# Side-chain substitutions in an antibody Fv against a DUF2188 domain-containing protein

The target is a DUF2188 domain-containing protein: MSEADTVQTWLVERSYDDRGLVTLVYATPDGERYVRREVAMNVLRRSPATAAREIEADTLEPTPESERERYAAEADRVRENNAPDDEI

The starting heavy chain (HC) and light chain (LC), each numbered sequentially, are: VH: EVQLVQSGAEVKKPGSSVKVSCKASGGTSSIRSISWVRQAPGQGLEWMGVIFSSVDYTNYAQKFQGRVTITADESTSTAYMELSSLRSEDTAVYYCARREGSIRALPYWGQGTLVTVSS VL: NFMLTQPHSVSESPGKTVTISCTRSSGSIRRYYLQWYQQRPGSAPTTVIYEGNKRASGVPDRFSGSIDSSSNSASLTISGLKTEDEADYYCQSDGNNIFDMVFGGGTKLTVL

A model of the two together, with the target as the first chain:
Amino acid sequence: MSEADTVQTWLVERSYDDRGLVTLVYATPDGERYVRREVAMNVLRRSPATAAREIEADTLEPTPESERERYAAEADRVRENNAPDDEI
Amino acid sequence: EVQLVQSGAEVKKPGSSVKVSCKASGGTSSIRSISWVRQAPGQGLEWMGVIFSSVDYTNYAQKFQGRVTITADESTSTAYMELSSLRSEDTAVYYCARREGSIRALPYWGQGTLVTVSS
Amino acid sequence: NFMLTQPHSVSESPGKTVTISCTRSSGSIRRYYLQWYQQRPGSAPTTVIYEGNKRASGVPDRFSGSIDSSSNSASLTISGLKTEDEADYYCQSDGNNIFDMVFGGGTKLTVL
């Protein structure tokens, strides 16, 4: 019983800075758990971000209470408008 | 605090090229990222492209693909925009603009460079 | 493949309130972040609002921004209008590729 389950997460936030580093935030549909990834722009050009990702549950963190409603709403909107593998 | 100073106005003939410079000074004088935006007389703002020099990333608006080249020289803190195959519709003020940190706006703008294309 | 649509012009009297709209034709306006710039004649644009509702440094608090996800639009609201507010206003957001930028067509504000 040691294999971690995966959870479908949706891209709810992305940002970049003047160095060209991109932060991607993926959250569960209920907005209660999330993960952040940092990746350079030129890497994303070669391997674009997708609307959804399957993430191992044990790598997800609890979403701060102030963000949960916002992440849930954005996850719903992304899911309604995109297939999971859509590049966005 | 950061200032972007652009090269002076130019008059060009159709079919030629123009290269506009944008030098950063004050604050941190690193280029980091520079966008180029133009504005034809009486018209709106039009984004042309961007360079992120730290990660060797350049991207151009589809309209300008194949005619624009954006480069940067960090040793002189200067970015360049070159537009080739000029036509009268390219008459515009060309601005450079820079981001600050992770802010999604362009807080720093150059003074603009008027490029006039006429025979 | 999207547009940011603004009214071509708006006008209002000094002391009143005006709202300038900006509608994104596809992709969530909230997800692609929305900025507002002011441009006076002969000058470069200056940032007024960034990331939907944040005022840039030095911008009076009578300028405010908001996002309406249901209509996929943003609004710039200027209360207590002054003659110095007469300018062109542009909305701007990320493109579908977030490294691109897209500007709205601009709105000429006249203060009469």
């Amino acid at each position: 019983m040691s294999e971690a389950d995966t959870v479908q997460t949706w891209l709810v936030e992305r940002s970049y800075d003047d160095r060209g580093l991109v932060t991607l935030v993926y959250a569960t549909p209920d907005g209660e758990r999330y993960v952040r990834r940092e990746v350079a722009m030129n890497v994303l050009r070669r391997s674009p971000a997708t609307a959804a990702r399957e993430i191992e549950a044990d790598t997800l963190e609890p979403t701060p209470e102030s963000e949960r409603e916002r992440y849930a709403a954005e996850a719903d909107r992304v899911r309604e408008n995109n297939a999971p593998d859509d590049e966005i | 605090e950061v200032q972007l100073v652009q090269s002076g106005a130019e008059v060009k003939k159709p079919g030629s090229s123009v290269k506009v410079s944008c030098k950063a000074s004050g604050g941190t004088s690193s280029i980091r990222s520079i966008s180029w935006v133009r504005q034809a007389p009486g018209q709106g703002l039009e984004w042309m492209g961007v360079i992120f020099s730290s990660v060797d990333y350049t991207n151009y608006a589809q309209k300008f693909q194949g005619r624009v080249t954006i480069t940067a020289d960090e040793s002189t803190s200067t970015a360049y925009m070159e537009l080739s195959s000029l036509r009268s519709e390219d008459t515009a003020v060309y601005y450079c603009a820079r981001r600050e940190g992770s802010i999604r706006a362009l807080p720093y703008w150059g003074q603009g460079t008027l490029v006039t294309v006429s025979s | 493949n999207f547009m940011l649509t603004q009214p071509h012009s708006v006008s209002e009297s000094p002391g009143k309130t005006v709202t300038i709209s900006c509608t994104r034709s596809s992709g969530s306006i909230r997800r692609y972040y929305l900025q507002w710039y002011q441009q006076r004649p002969g000058s470069a644009p200056t940032t007024v609002i960034y990331e939907g509702n944040k005022r840039a440094s030095g911008v009076p608090d009578r300028f405010s921004g908001s996002i309406d996800s249901s209509s996929n639009s943003a609004s710039l609201t200027i209360s207590g209008l002054k003659t110095e507010d007469e300018a062109d206003y542009y909305c701007q957001s990320d493109g579908n590729n977030i490294f691109d930028m897209v500007f709205g067509g601009g709105t000429k504000l006249t203060v009469l």

All structures and outcomes here come from computational assessment of the interface, not from experiment.

## The heavy-chain loops

Trial 1 introduces HC Tyr57Leu + HC Gly101Tyr and ranks far lower than the starting design, which remains the current lead. HC Tyr57 lies against target Met41 and Arg45, while the backbone of HC Gly101 hydrogen-bonds to target Asp18. The variant cannot be placed reliably on the target, so its contacts are unknown. A bulky tyrosine may obstruct the close approach that glycine allows, but either substitution could be responsible.

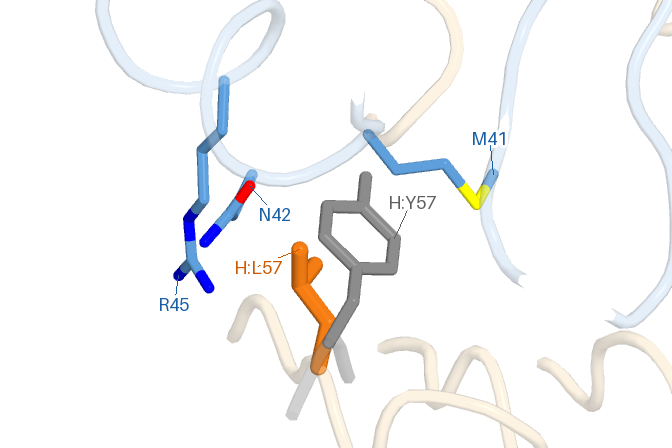
HC Tyr57Leu beside target Met41, Asn42 and Arg45, with the old side chain in gray, the new one in orange and target residues in blue. Only one of the repeated predictions is pictured each time, with dashes for its possible hydrogen bonds; a bond that most other predictions lack is treated as absent in the text.

In trial 2, HC Phe52Leu + LC Ser28Ala is predicted to weaken binding greatly. The HC Phe52 ring nestles among target Tyr16, Asp18, Gly20 and Met41, whereas LC Ser28 only grazes target Glu74. No dependable complex emerges for the variant. The ring's more central position makes its removal the likelier cause.

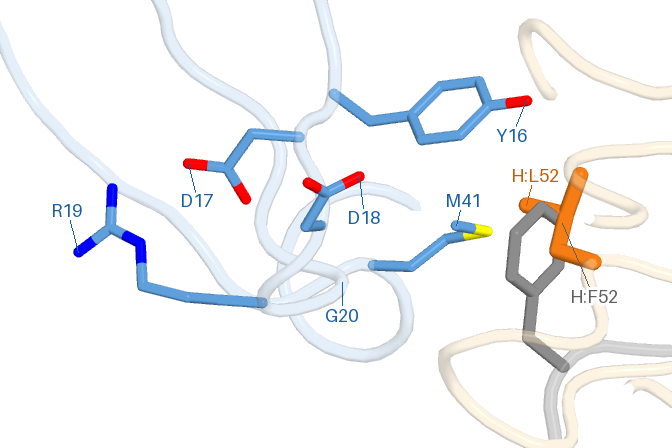
HC Phe52Leu with target Tyr16, Asp18, Gly20 and Met41.

Trial 3, HC Phe52Tyr + HC Arg104Glu, ranks level with the current lead. HC Tyr52 retains contact with target Asp18, Gly20 and Met41, though not Tyr16. HC Glu104 still touches target Tyr16 but lacks the arginine's contact with target Ser15 and its hydrogen bond to the target Arg14 backbone. A new hydrogen bond from LC Asp94 to target Tyr16 may offset these losses.

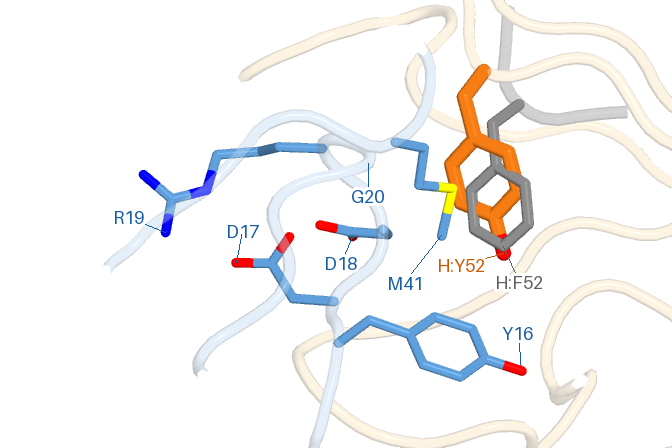
HC Phe52Tyr with target Tyr16, Asp18, Gly20 and Met41.

HC Ser102Glu, in trial 4, leaves predicted binding essentially unchanged. Both side chains rest against target Asp17. Glutamate brings a negative charge close to that aspartate, yet no net penalty appears, perhaps because water screens the repulsion.

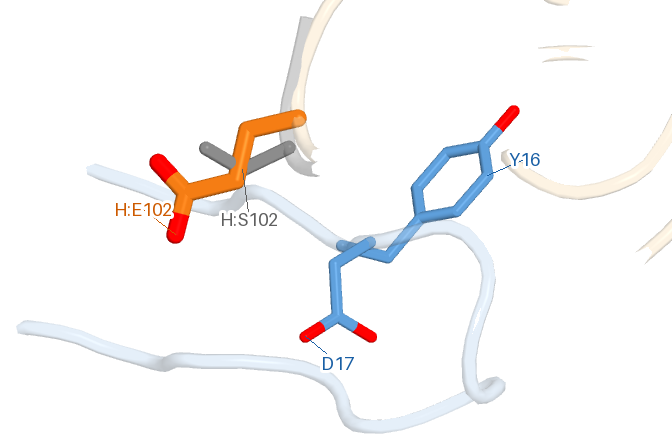
HC Ser102Glu near target Tyr16 and Asp17.

Trial 5 tests HC Arg104Ile, and the rank holds steady. Arginine reaches target Ser15, Tyr16 and the Arg14 backbone, while isoleucine makes no lasting contact with the target. The arginine's interactions therefore seem to add little overall, possibly because ordering a long, hydrated side chain costs about as much as its contacts return.

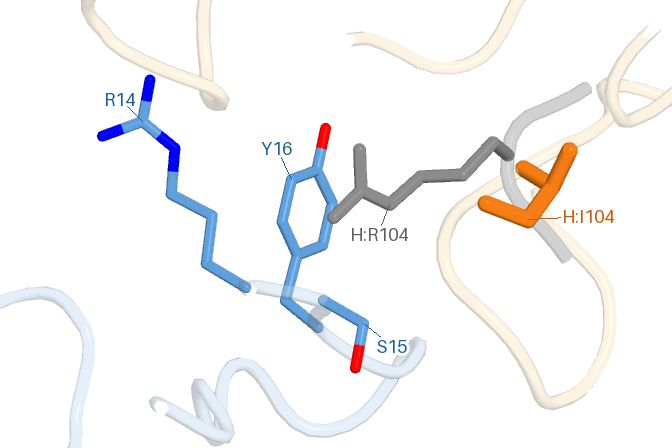
HC Arg104Ile near target Arg14, Ser15 and Tyr16.

With HC Phe52Met, the trial 6 design is expected to be a far weaker binder. Replacing the ring that meets target Tyr16, Asp18, Gly20 and Met41 is enough by itself to leave the complex without a reliable arrangement. Methionine is hydrophobic but flexible, so this site appears to need the flat, rigid shape shared by phenylalanine and tyrosine.

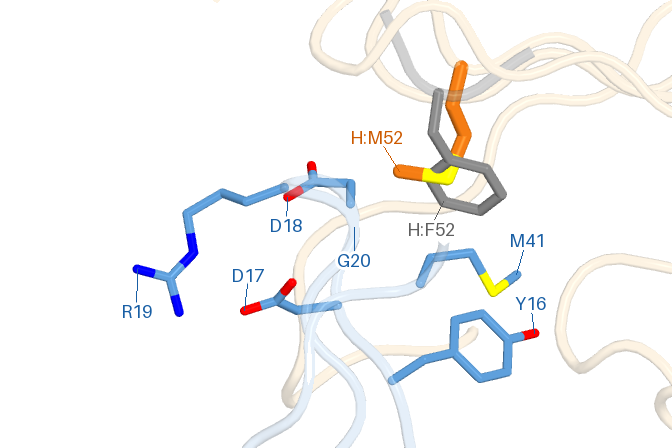
HC Phe52Met with target Tyr16, Asp18, Gly20 and Met41.

## Around target Asp18 and Gly20

Trial 7 pairs HC Arg32Phe + LC Ser28His and ranks about the same as the current lead. HC Arg32 forms a salt bridge with target Asp18, which phenylalanine merely brushes, but HC Arg98 now supplies a salt bridge to that aspartate. LC His28 leans against target Arg77, replacing serine's faint contact with target Glu74. One arginine standing in for another may explain the tolerance.

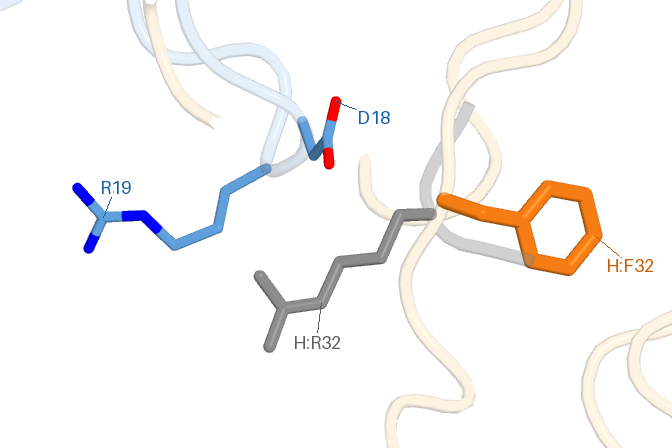
HC Arg32Phe beside target Asp18 and Arg19.

In trial 8, HC Ser33Lys + HC Gly101Tyr ranks much lower. HC Ser33 originally skims target Asp18, to which the HC Gly101 backbone is hydrogen-bonded, and the variant has no trustworthy placement. HC Gly101Tyr is shared with trial 1, which points toward crowding near target Asp18, although the longer lysine could also interfere.

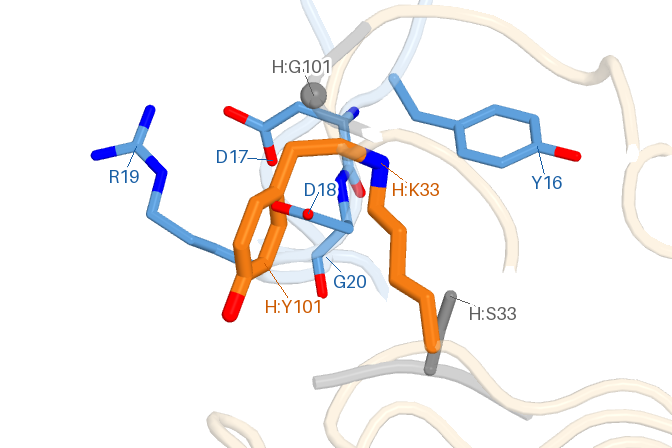
HC Ser33Lys + HC Gly101Tyr, with the variant laid onto the earlier design's pose beside target Tyr16 through Gly20.

Trial 9, HC Val55Ile, has no appreciable effect on predicted binding. Isoleucine covers target Gly20 as valine does, but the backbone hydrogen bond to target Asn42 is no longer seen. Either branched side chain seems adequate here. The starting design is still the current lead.

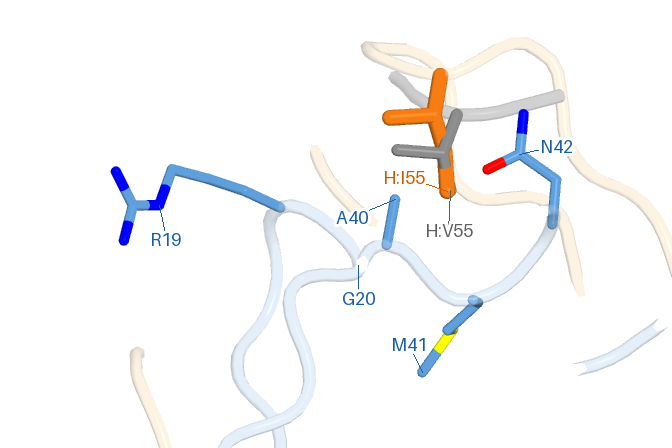
HC Val55Ile near target Gly20, Ala40 and Asn42.

## The light-chain loops and the surface around target Tyr16

Trial 10 introduces LC Phe99Pro, which is predicted to strengthen binding and is carried forward in the current lead. Phenylalanine touches target Tyr16, Val22 and Met41, and proline keeps the Tyr16 and Met41 contacts. The LC Ile98 backbone loses its hydrogen bond to target Tyr16, while HC Ser33 settles against target Asp18. These contacts do not clearly explain the gain. Proline restricts backbone rotation and may hold the loop in a favorable shape.

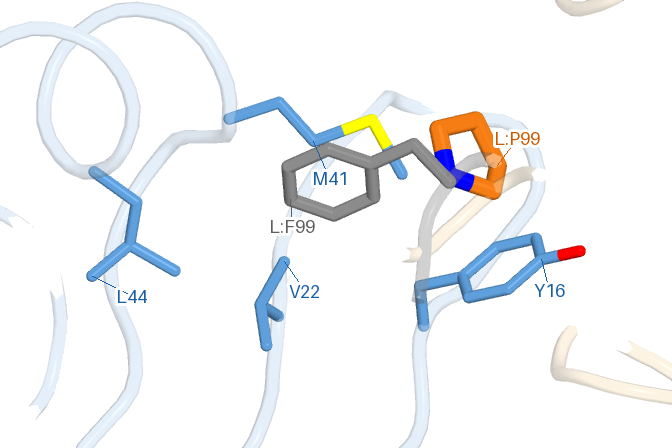
LC Phe99Pro with target Tyr16, Val22, Met41 and Leu44.

LC Ile98Phe + LC Pro99Ile, in trial 11, ranks alongside the current lead and is not adopted. Both positions lose contact with target Tyr16, leaving LC Phe98 against target Arg14 and LC Ile99 against target Met41. HC Arg99 gains a hydrogen bond to the target Tyr16 backbone, which may compensate.

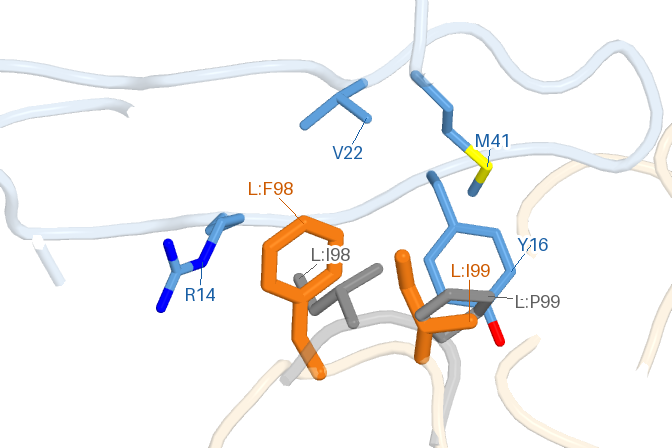
LC Ile98Phe + LC Pro99Ile with target Arg14, Tyr16, Val22 and Met41.

The trial 12 variant, LC Pro99Val, is expected to bind about as well as the current lead. Valine preserves proline's contacts with target Tyr16 and Met41. The LC Ile98 backbone regains its hydrogen bond to target Tyr16, while HC Ser54 loses one to the target Arg19 backbone. Proline stays, but its rigidity looks unnecessary: a nonpolar side chain smaller than phenylalanine is a better explanation for trials 10 to 12.

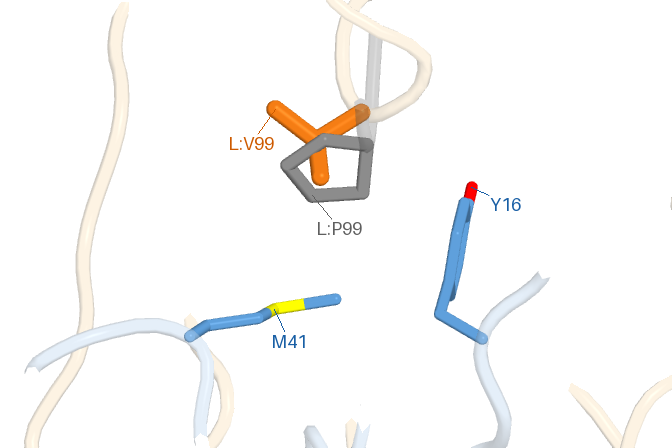
LC Pro99Val beside target Tyr16 and Met41.

Trial 13, HC Ser102Asn, ranks neither higher nor lower. Asparagine sits against target Asp17 just as serine does. Together with the glutamate of trial 4, this suggests a position that accepts polar side chains of different sizes.

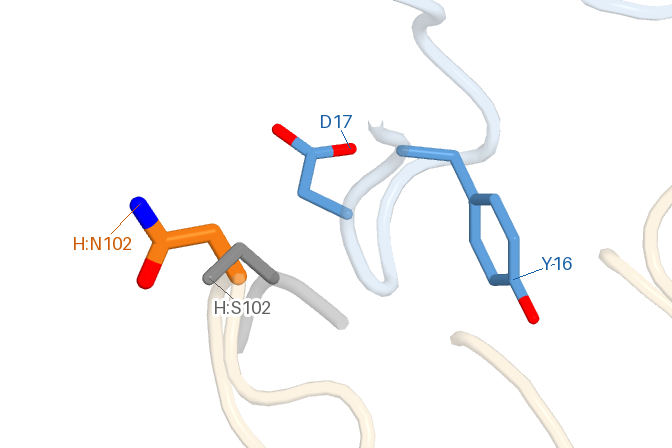
HC Ser102Asn near target Tyr16 and Asp17.

In trial 14, HC Phe52Ile + LC Pro99Lys is predicted to weaken binding sharply. Both original residues touch target Tyr16 and Met41, and the variant yields no credible complex. Loss of the HC Phe52 ring could suffice, as in trial 6. A lysine charge beside these largely nonpolar side chains may add to the damage, but its effect cannot be separated.

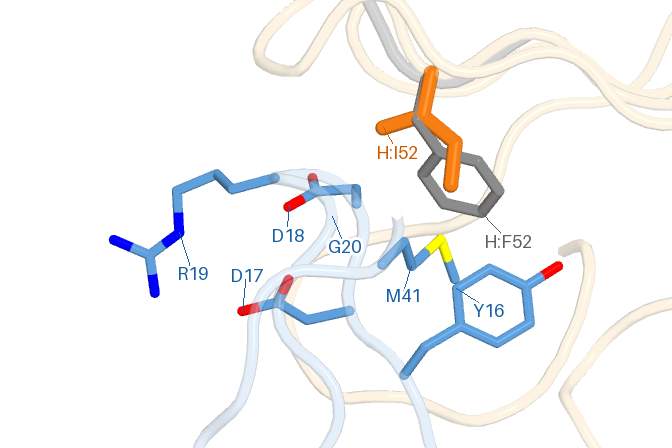
HC Phe52Ile with target Tyr16, Asp18, Gly20 and Met41.

Trial 15 tests LC Tyr32Trp, with little change in rank. Neither aromatic residue holds a persistent contact with the target. The neighboring LC Arg31 loses its salt bridge to target Glu74 at no evident cost, so that pairing appears dispensable. The current lead still carries only LC Phe99Pro.

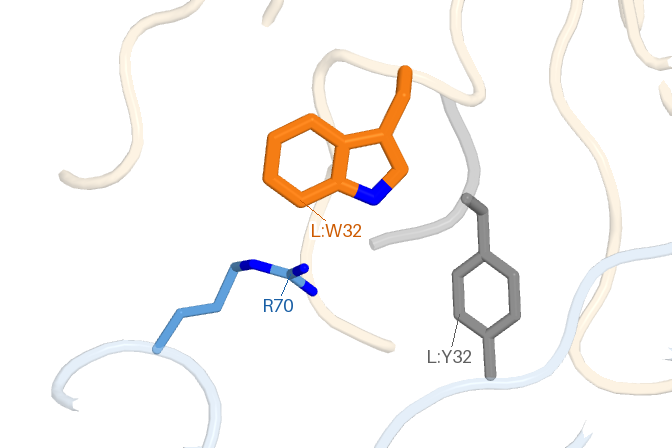
LC Tyr32Trp near target Arg70, with the old binder laid onto the new pose.

## Target Arg14 to Asp18 and the helix at Met41

Trial 16 combines HC Arg99Met + LC Asn97Phe, giving what is expected to be a far stronger binder, and both substitutions enter the current lead. HC Arg99 touches and hydrogen-bonds to target Tyr16; methionine gives up that bond but lies along target Tyr16, Asp17 and Asp18. LC Asn97 has no stable contact, whereas phenylalanine reaches target Arg14 and Ile88. Elsewhere, LC Arg31 comes to rest against target Arg77, HC Tyr57 loses a hydrogen bond to target Arg45, and LC Ile98 loses contact with target Arg14 and Tyr16.

Methionine may fit this stretch without the cost of burying a charge, and an aromatic ring suits both the flat end of an arginine and a nonpolar isoleucine. Neither substitution is tested alone, so the gain belongs to the pair.

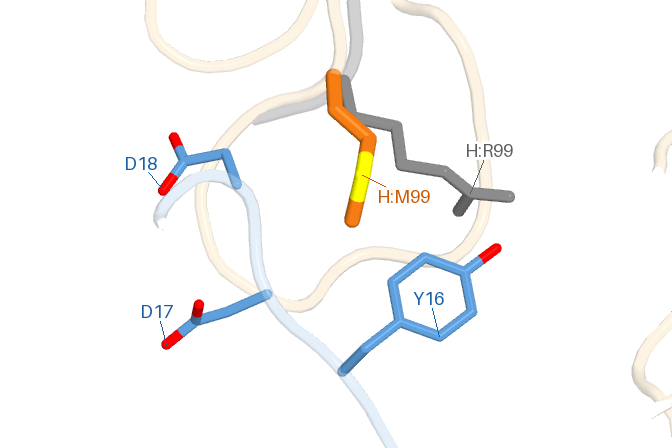
HC Arg99Met with target Tyr16, Asp17 and Asp18.

In trial 17, HC Tyr57Phe + HC Gly101Asn ranks lower and is not kept. HC Phe57 maintains the contacts with target Met41 and Arg45 and adds Asn42, while HC Asn101 preserves the backbone hydrogen bonding to target Asp18. The contacts do not account for the decline. Asparagine may strain a conformation that glycine adopts easily, or the missing tyrosine hydroxyl may matter.

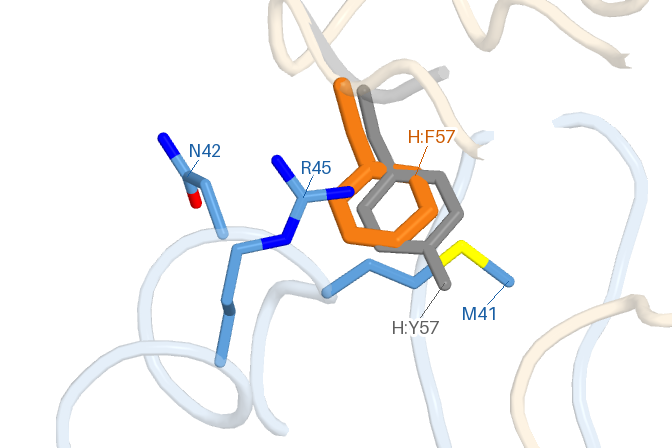
HC Tyr57Phe beside target Met41, Asn42 and Arg45.

## The whole interface

The best design overall is that of trial 16, carrying HC Arg99Met + LC Asn97Phe + LC Phe99Pro. It ranks far higher than the starting design, although its interface is predicted with only moderate confidence.

Its sequence is: VH: EVQLVQSGAEVKKPGSSVKVSCKASGGTSSIRSISWVRQAPGQGLEWMGVIFSSVDYTNYAQKFQGRVTITADESTSTAYMELSSLRSEDTAVYYCARMEGSIRALPYWGQGTLVTVSS VL: NFMLTQPHSVSESPGKTVTISCTRSSGSIRRYYLQWYQQRPGSAPTTVIYEGNKRASGVPDRFSGSIDSSSNSASLTISGLKTEDEADYYCQSDGNFIPDMVFGGGTKLTVL

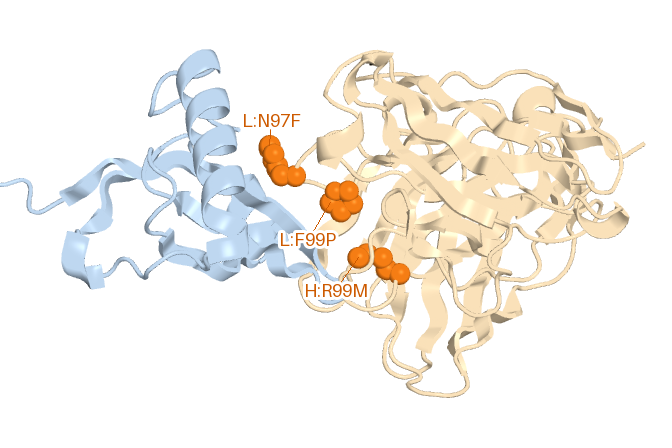
The whole final complex, with the target in pale blue, the binder in pale orange and the side chains that differ from the start as orange spheres.

The predictions favor a binder that closely covers target Tyr16, Asp18, Gly20 and Met41. The clearest preference is for an aromatic ring at HC position 52, either phenylalanine or, apparently, tyrosine. They also favor keeping HC Gly101, whose backbone bonds to target Asp18, and HC Tyr57, against target Met41 and Arg45, although both are changed only in pairs. An arginine partners target Asp18, but it need not be HC Arg32.

The predicted gains come from nonpolar side chains. LC position 99 favors a compact one, such as proline or valine, against target Tyr16 and Met41. Methionine at HC position 99, along target Tyr16 to Asp18, is favored together with phenylalanine at LC position 97, against target Arg14 and Ile88. HC positions 55, 102 and 104 and LC position 32 accept the substitutions tried without benefit.

The changes to avoid, on these predictions, are a nonaromatic residue at HC position 52 and probably a larger residue in place of HC Gly101. Lysine at HC position 33 or LC position 99 is also suspect, though each appears only alongside another substitution that could explain the loss.